Review of a minibinder against a HEAT repeat domain protein

The target is a HEAT repeat domain-containing protein from Gammaproteobacteria, possibly one domain of a longer chain. The binder is a 67-residue minibinder. No laboratory test stands behind this review: structures and binding effects alike are model predictions.

Target sequence: MIDDLDESSSILRLLVADSLKRWTDNALLGLLSEQDAIVRTAAARELQMRGGRDIFEKVQHLSGNENPETREIAAFILGQIGTPKMPFKDESLPTLLSLADDEDAGVRSATAAAFCHLCYESMPLNVEKCLIKLCSDSNESVRACAAYALGNSSGGKEVRILLEKLLAQEGVGEYAELGLEILEAKKNK
Starting binder sequence: MTQKEFLRILNYLKEQKVPFTSLGNFAYIYGGKLAIEADTPDSKSKPYEEALADVKAVVKEYKEDNK

HEAT repeats are helix pairs that stack side by side, and the binder lies across several of them. Its first helix carries Gln3, Lys4, Leu7, Arg8, Asn11, Lys14 and Glu15. These face a target surface with Tyr148, Tyr175 and Leu178 for packing, acidic Glu177 and Glu181, and basic Lys189. The loop after it places Lys17 by target Glu121 and Pro19 on target Thr83 and Pro84. The first strand, residues 20 to 23, runs past target Gln80, Arg45, Thr41 and Phe76. The second and third strands reach target Ser10, Arg13, Leu14 and Ala17. Each candidate below changes the working design, which is replaced only when a candidate is predicted to bind better.

1. The first mutation is N11Q, in the middle of helix 1. Asn11 hydrogen-bonds to target Tyr148 and packs on target Ile182. Once N11Q is made, the binder is predicted to grip the target about as tightly as the working design does, so Asn11 stays. Gln11 keeps both contacts and adds target Tyr120 and Asn152. Both side chains end in an amide, which probably explains why so little changes.

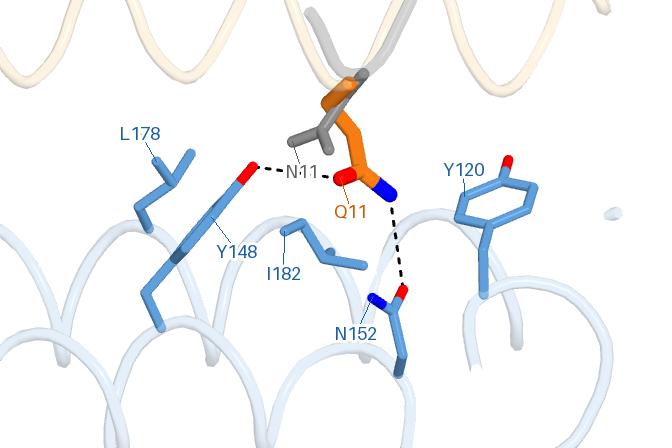
Close-up of N11Q, with the old side chain gray, the new one orange, and target residues Tyr120, Tyr148, Asn152, Leu178 and Ile182 blue. Throughout, dashed lines are the polar contacts of just the one model drawn; only those that persist from model to model count as bonds in the text.

2. The next mutation is F26L, on strand 2. Phe26 packs on target Ser10, Arg13 and Arg45. Tried F26L; binding to the target drops by a large margin, per model, and Phe26 stays. Leucine is nonpolar too, but smaller and without the aromatic ring. The model gives no reliable placement for this variant, so its contacts cannot explain the loss.

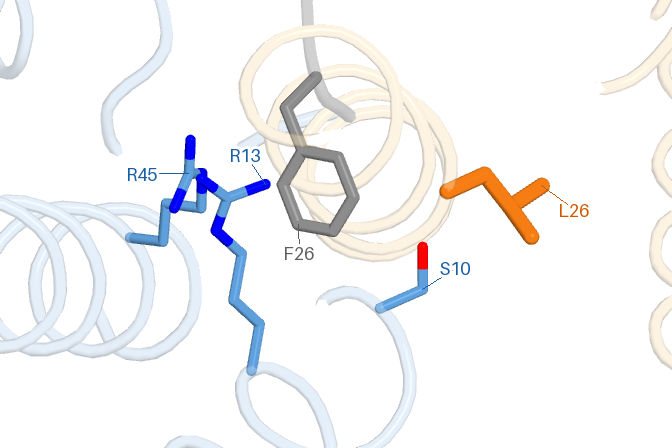
Close-up of F26L laid onto the earlier design's pose, with target residues Ser10, Arg13 and Arg45.

3. Two mutations come together: E15F at the end of helix 1 and F20I at the start of strand 1. Glu15 forms a salt bridge with target Lys189. Phe20 packs on target His117, while its backbone hydrogen-bonds to target Gln80 and Thr83. Against the working design, the E15F, F20I variant is predicted to lose heavily on affinity and is dropped. No trustworthy pose is available. Phe15 has no charge to offer Lys189, which may be part of the problem, but the two mutations cannot be separated.

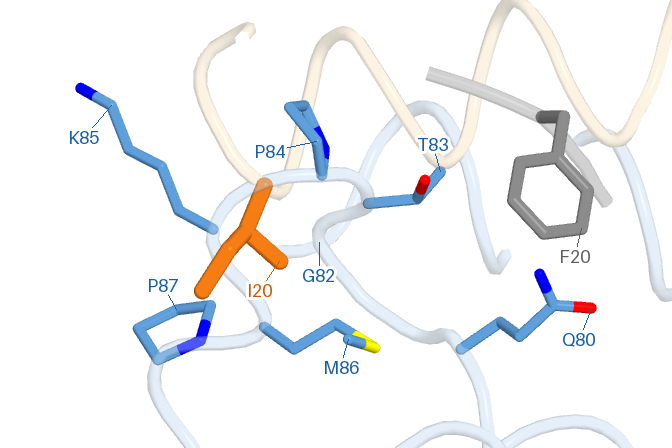
Close-up of F20I laid onto the earlier design's pose, with target residues Gln80, Gly82, Thr83, Pro84, Lys85, Met86 and Pro87.

4. T21L changes strand 1, where Thr21 packs on target Arg45 and Gln48. The interaction made by the T21L variant is predicted to lose strength against the working design, plainly though not drastically, and Thr21 is kept. Leu21 now packs on target Gln80 instead. Nearby, Pro19 leaves target Pro84 and the Phe20 backbone loses its bond to target Thr83. A likely reason is that a bulkier, nonpolar side chain suits the polar Arg45 and Gln48 less well than threonine.

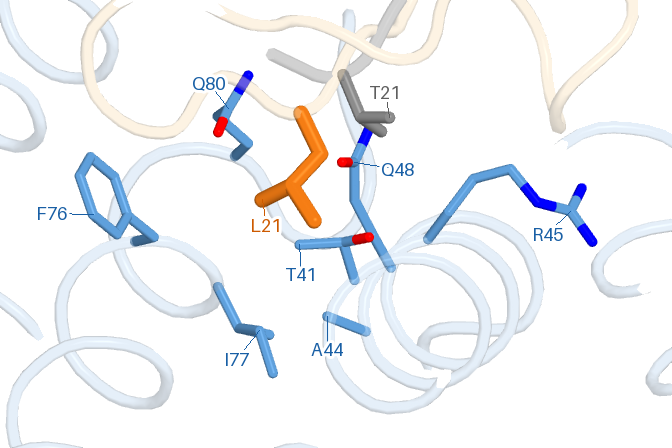
Close-up of T21L, with target residues Thr41, Ala44, Arg45, Gln48, Phe76, Ile77 and Gln80.

5. This candidate pairs L34I, on strand 3, with D42N, in the following loop. Leu34 only grazes target Leu14, and Asp42 has no steady partner. It seems that L34I with D42N, when placed in the working design, is inconsequential for predicted binding; neither is carried forward. Ile34 still grazes Leu14, Asn42 comes marginally near target Ile2 and Asp3, and Asn11 gives up its packing on target Ile182. Both sites sit at the margin of the interface, which probably accounts for the small effect.

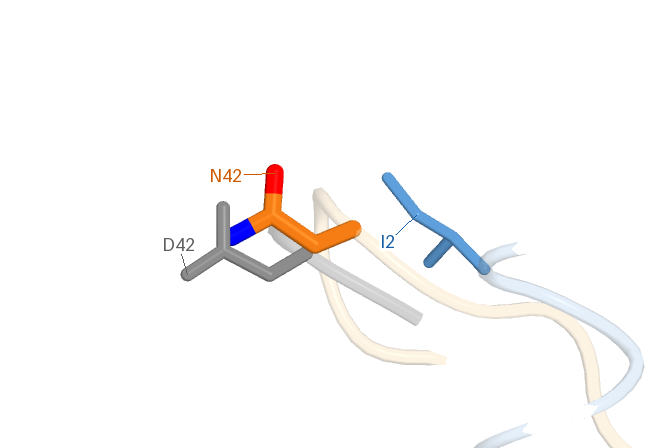
Close-up of D42N, with target residue Ile2.

6. K14F and P19L are made together. Lys14, on helix 1, hydrogen-bonds to target His117 and packs on His117 and Tyr120. Pro19, in the loop, packs on target Thr83 and Pro84. Once K14F and P19L are made, the binder is predicted to grip the target far more loosely than the working design does, and both original residues stay. The variant's pose is too uncertain to read. Phe14 cannot make a side-chain hydrogen bond to His117, a possible contributor, though the share of each mutation is unknown.

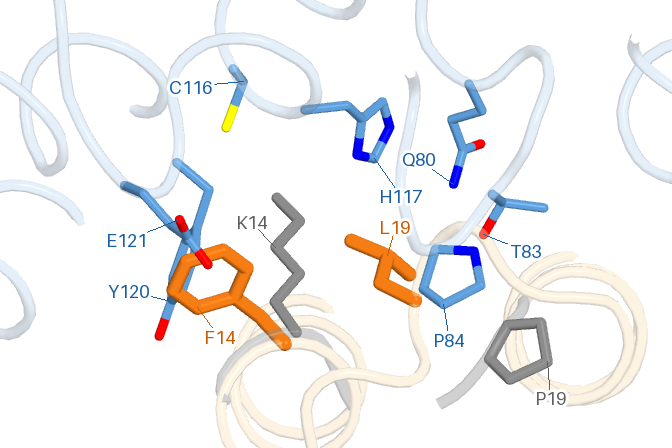
Close-up of K14F and P19L laid onto the earlier design's pose, with target residues Gln80, Thr83, Pro84, Cys116, His117, Tyr120 and Glu121.

7. Four mutations arrive at once: K4Y, S22Y, Y28D and E37H. Lys4 packs on target Glu177 and pairs with its charge; the Ser22 backbone bonds to target Gln80; Tyr28 packs on target Ala17 and Arg45; Glu37 hydrogen-bonds to target Ser10 and pairs with target Arg13. Tried all four; binding to the target drops sharply, per model, and none is kept. No dependable contacts can be listed. The set removes the charges behind two salt bridges, a plausible cost, but no single mutation can be blamed.

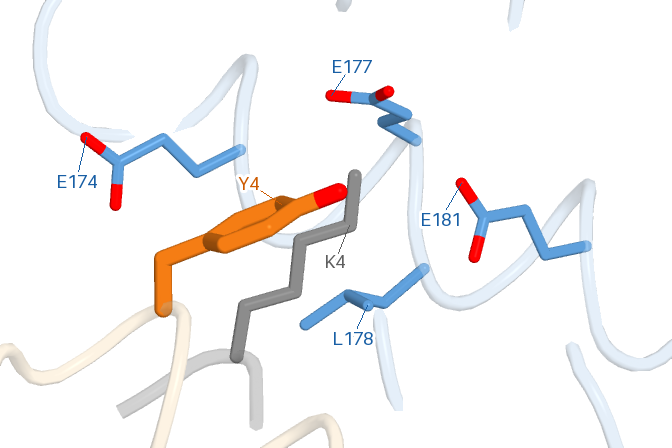
Close-up of K4Y, with target residues Glu174, Glu177, Leu178 and Glu181.

8. S22R tests strand 1 alone. Ser22 meets the target through its backbone, which hydrogen-bonds to Gln80. Against the working design, the S22R variant is predicted to lose on affinity, and Ser22 remains. Arg22 keeps the backbone bond, but Pro19 loses its packing on target Thr83 and Pro84, and the Phe20 backbone loses its bond to Thr83. The much larger arginine probably disturbs its neighbors.

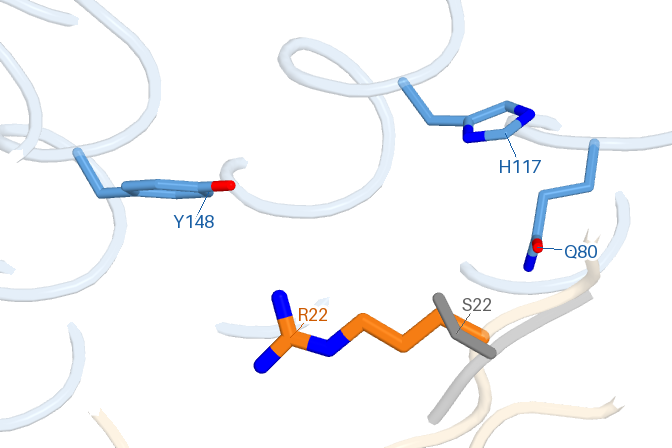
Close-up of S22R, with target residues Gln80, His117 and Tyr148.

9. L23I is a small change at the end of strand 1, where Leu23 packs on target Thr41 and Phe76. The interaction made by the L23I variant is predicted to keep the strength of the working design, and Leu23 stays. Ile23 holds both contacts and adds target Arg45. The two side chains match in size and polarity, a likely reason for the tie.

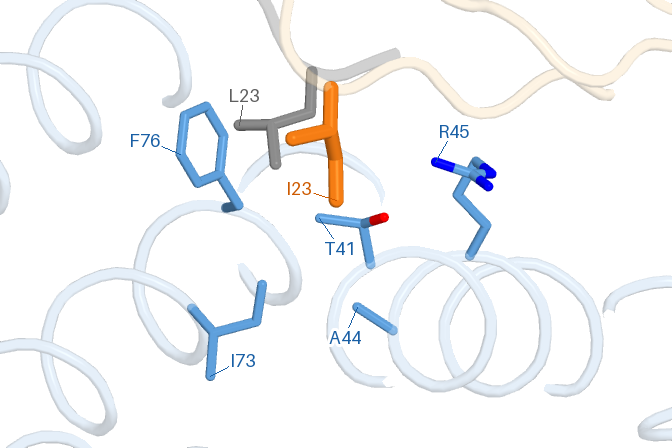
Close-up of L23I, with target residues Thr41, Ala44, Arg45, Ile73 and Phe76.

10. L23R returns to that position, joined by D42E in the loop. Leu23 still packs on target Thr41 and Phe76, and Asp42 still lacks a steady partner. It seems that L23R with D42E, when placed in the working design, is favorable to predicted binding, and the pair becomes the new working design. Arg23 forms a salt bridge with target Glu72, hydrogen-bonds to Thr41, and packs on Thr41, Ile73 and Phe76, despite the like charge of nearby target Arg40. Glu42 only brushes target Asp6. The new charge pair with Glu72 probably helps, though the two mutations were not tested apart. Meanwhile, Asn11 loses its bond to Tyr148 and Glu37 its salt bridge with Arg13.

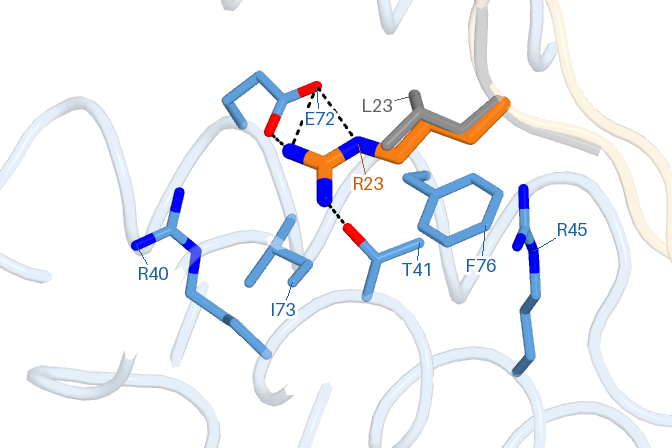
Close-up of L23R, with target residues Arg40, Thr41, Arg45, Glu72, Ile73 and Phe76.

11. K4E and E37R reverse the charge at two sites. Lys4 pairs with target Glu177 and packs on target Leu178; Glu37 now hydrogen-bonds to target Ser10. Once K4E and E37R are made, the binder is predicted to grip the target far more loosely than the working design does, so neither is adopted. The pose is unreliable. Glu4 would put a negative charge near Glu177, a likely source of repulsion, but the effect of E37R is not isolated.

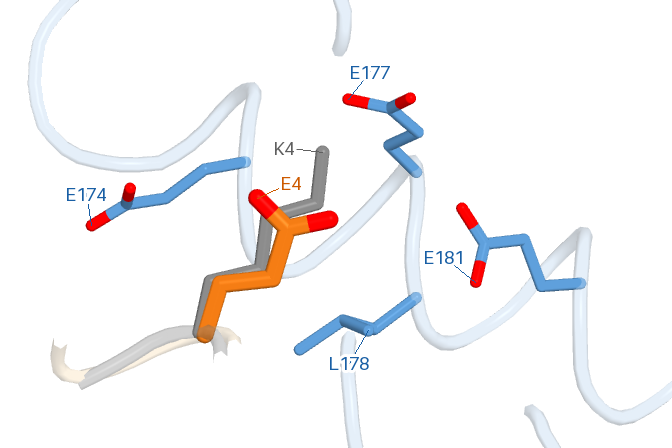
Close-up of K4E laid onto the earlier design's pose, with target residues Glu174, Glu177, Leu178 and Glu181.

12. F26Q revisits strand 2. In the current working design, Phe26 packs on target Arg13 and Arg45, and its backbone bonds to Arg45. Tried F26Q; binding to the target rises, per model, and Gln26 is carried forward. Gln26 itself packs only on Arg13. Elsewhere, Asn11 regains its bond to Tyr148 and the Thr21 backbone bonds to Arg45, while Arg23 loses some packing. Gln26's own contacts are fewer, so they do not explain the gain.

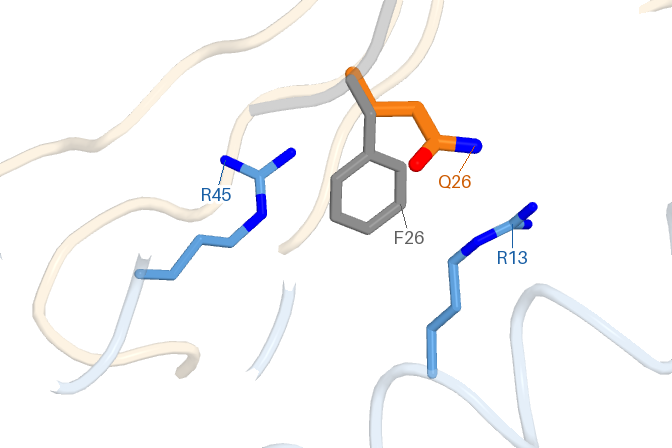
Close-up of F26Q, with target residues Arg13 and Arg45.

13. Four mutations are combined: V18F, F20Y, A35I and E37N. Val18 grazes target Thr83 and Pro84; Phe20 packs on His117 and makes backbone bonds to Gln80 and Thr83; Ala35 packs on target Leu14; Glu37 bonds to Ser10. Against the working design, the four-mutation variant is predicted to lose badly on affinity, and all four are discarded. Tyr20 keeps the contacts of Phe20 and adds a hydrogen bond to His117, and Phe18 and Ile35 touch what their predecessors did. Asn37 loses Ser10, and Tyr28 loses its packing on Leu14. These modest changes do not account for so large a drop.

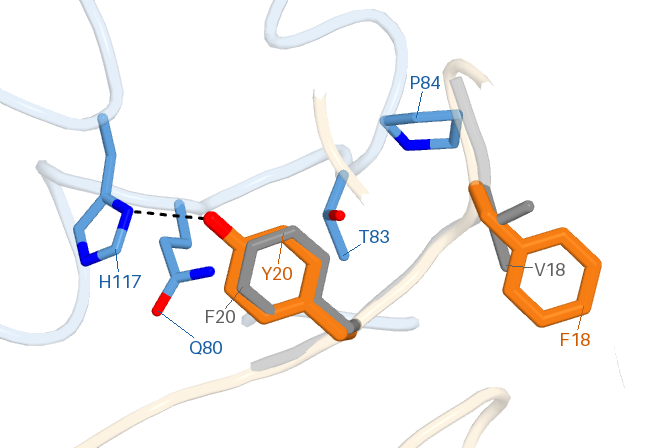
Close-up of F20Y and V18F, with target residues Gln80, Thr83, Pro84 and His117.

14. Another set of four follows: N11Q, V18I, E37S and S45G. Asn11 hydrogen-bonds to Tyr148, Val18 grazes Thr83 and Pro84, Glu37 bonds to Ser10, and Ser45 has no steady contact. The interaction made by this variant is predicted to gain strength over the working design, and all four mutations are carried forward. Gln11 keeps the bond to Tyr148 and packs on Tyr148 and Ile182. Ile18 grazes the same residues as before, while Ser37 and Gly45 have no steady partners. The longer Gln11 may contribute through its added packing, but N11Q alone made no difference earlier, so the credit stays with the set.

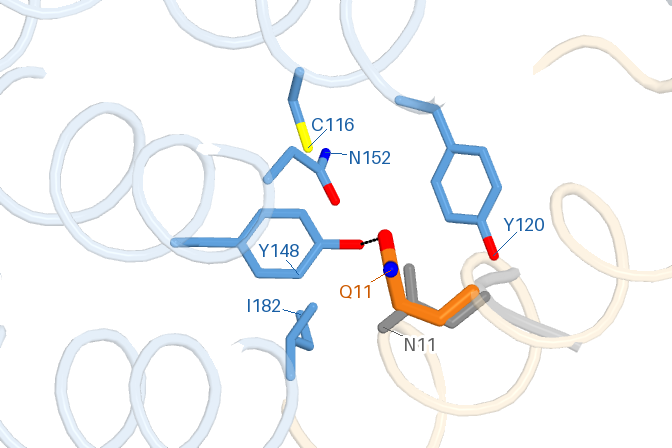
Close-up of N11Q, with target residues Cys116, Tyr120, Tyr148, Asn152 and Ile182.

15. Q3H, I18W, R23P and Q26E are made together. Gln3 packs on target Tyr175; Ile18 grazes Thr83 and Pro84; Arg23 bonds to Thr41, pairs with Glu72 and packs on Phe76; Gln26 lightly touches Arg13 and Arg45. It seems that this set, when placed in the working design, is strongly unfavorable to predicted binding, and none is retained. No pose can be relied on. Pro23 cannot pair with Glu72, a probable loss, but the other three mutations may matter as much.

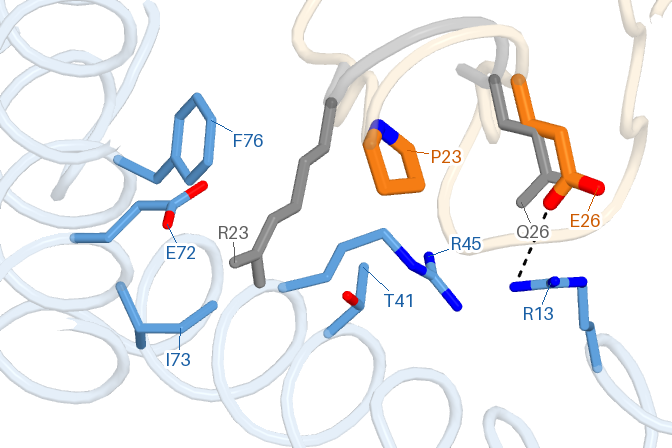
Close-up of R23P and Q26E, with target residues Arg13, Thr41, Arg45, Glu72, Ile73 and Phe76.

16. F20Q tests the start of strand 1 by itself. Phe20 packs on His117, and its backbone bonds to Gln80 and Thr83. Once F20Q is made, the binder is predicted to grip the target about as tightly as the working design does, and Phe20 stays. Gln20 keeps only the backbone bond to Thr83. Thr21 now hydrogen-bonds to target Gln48, Arg23 packs on Thr41 and Tyr28 on Ala17; these gains may offset the losses.

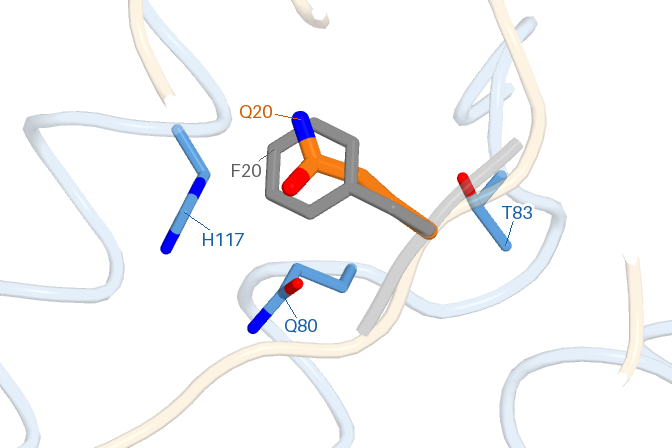
Close-up of F20Q, with target residues Gln80, Thr83 and His117.

The best design overall is the one from candidate 14. It differs from the start by N11Q, V18I, L23R, F26Q, E37S, D42E and S45G, and is predicted to bind far better than the start.

Final binder sequence: MTQKEFLRILQYLKEQKIPFTSRGNQAYIYGGKLAISADTPESKGKPYEEALADVKAVVKEYKEDNK

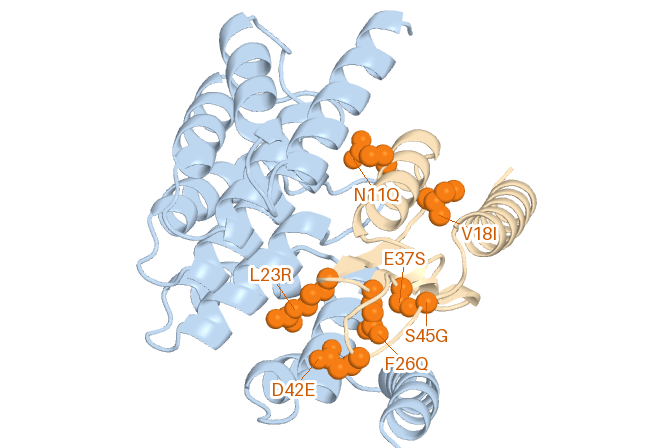
The whole final complex, with the target pale blue, the binder pale orange, and side chains that differ from the start shown as orange spheres.

What this target wants from a binder, as far as the predictions go, is a helix matched to its charges and a strand with the right side chain at each step. On the helix, they favor lysine at position 4, beside Glu177 and Glu181; tyrosine and glutamate there appeared only in losing combinations. Leu7 supplies nonpolar packing on Tyr148, Tyr175 and Leu178, and an amide at position 11 suits Tyr148, with asparagine and glutamine equal when swapped alone. Lys14 by His117 and Glu15 by Lys189 are best left in place, though their replacements were never tested singly.

On strand 1, the clearest single-mutation evidence favors keeping threonine at 21, near Arg45 and Gln48, and a small serine at 22. Position 23 accepts leucine or isoleucine, but arginine, which can pair with Glu72, came with a predicted gain alongside D42E. Position 20 tolerates phenylalanine or glutamine. At position 26, glutamine is favored in the later design and leucine did poorly in the starting one; the contacts do not say why, and the backgrounds differ. Position 37 can be serine within the winning set, so its early salt bridge with Arg13 does not look essential.

The predictions advise against placing negative charge near Glu177, bulk at position 22, or a nonpolar side chain at position 21. They also favor changing few contact residues at a time, since most of the large combinations lost heavily and left no clear culprit.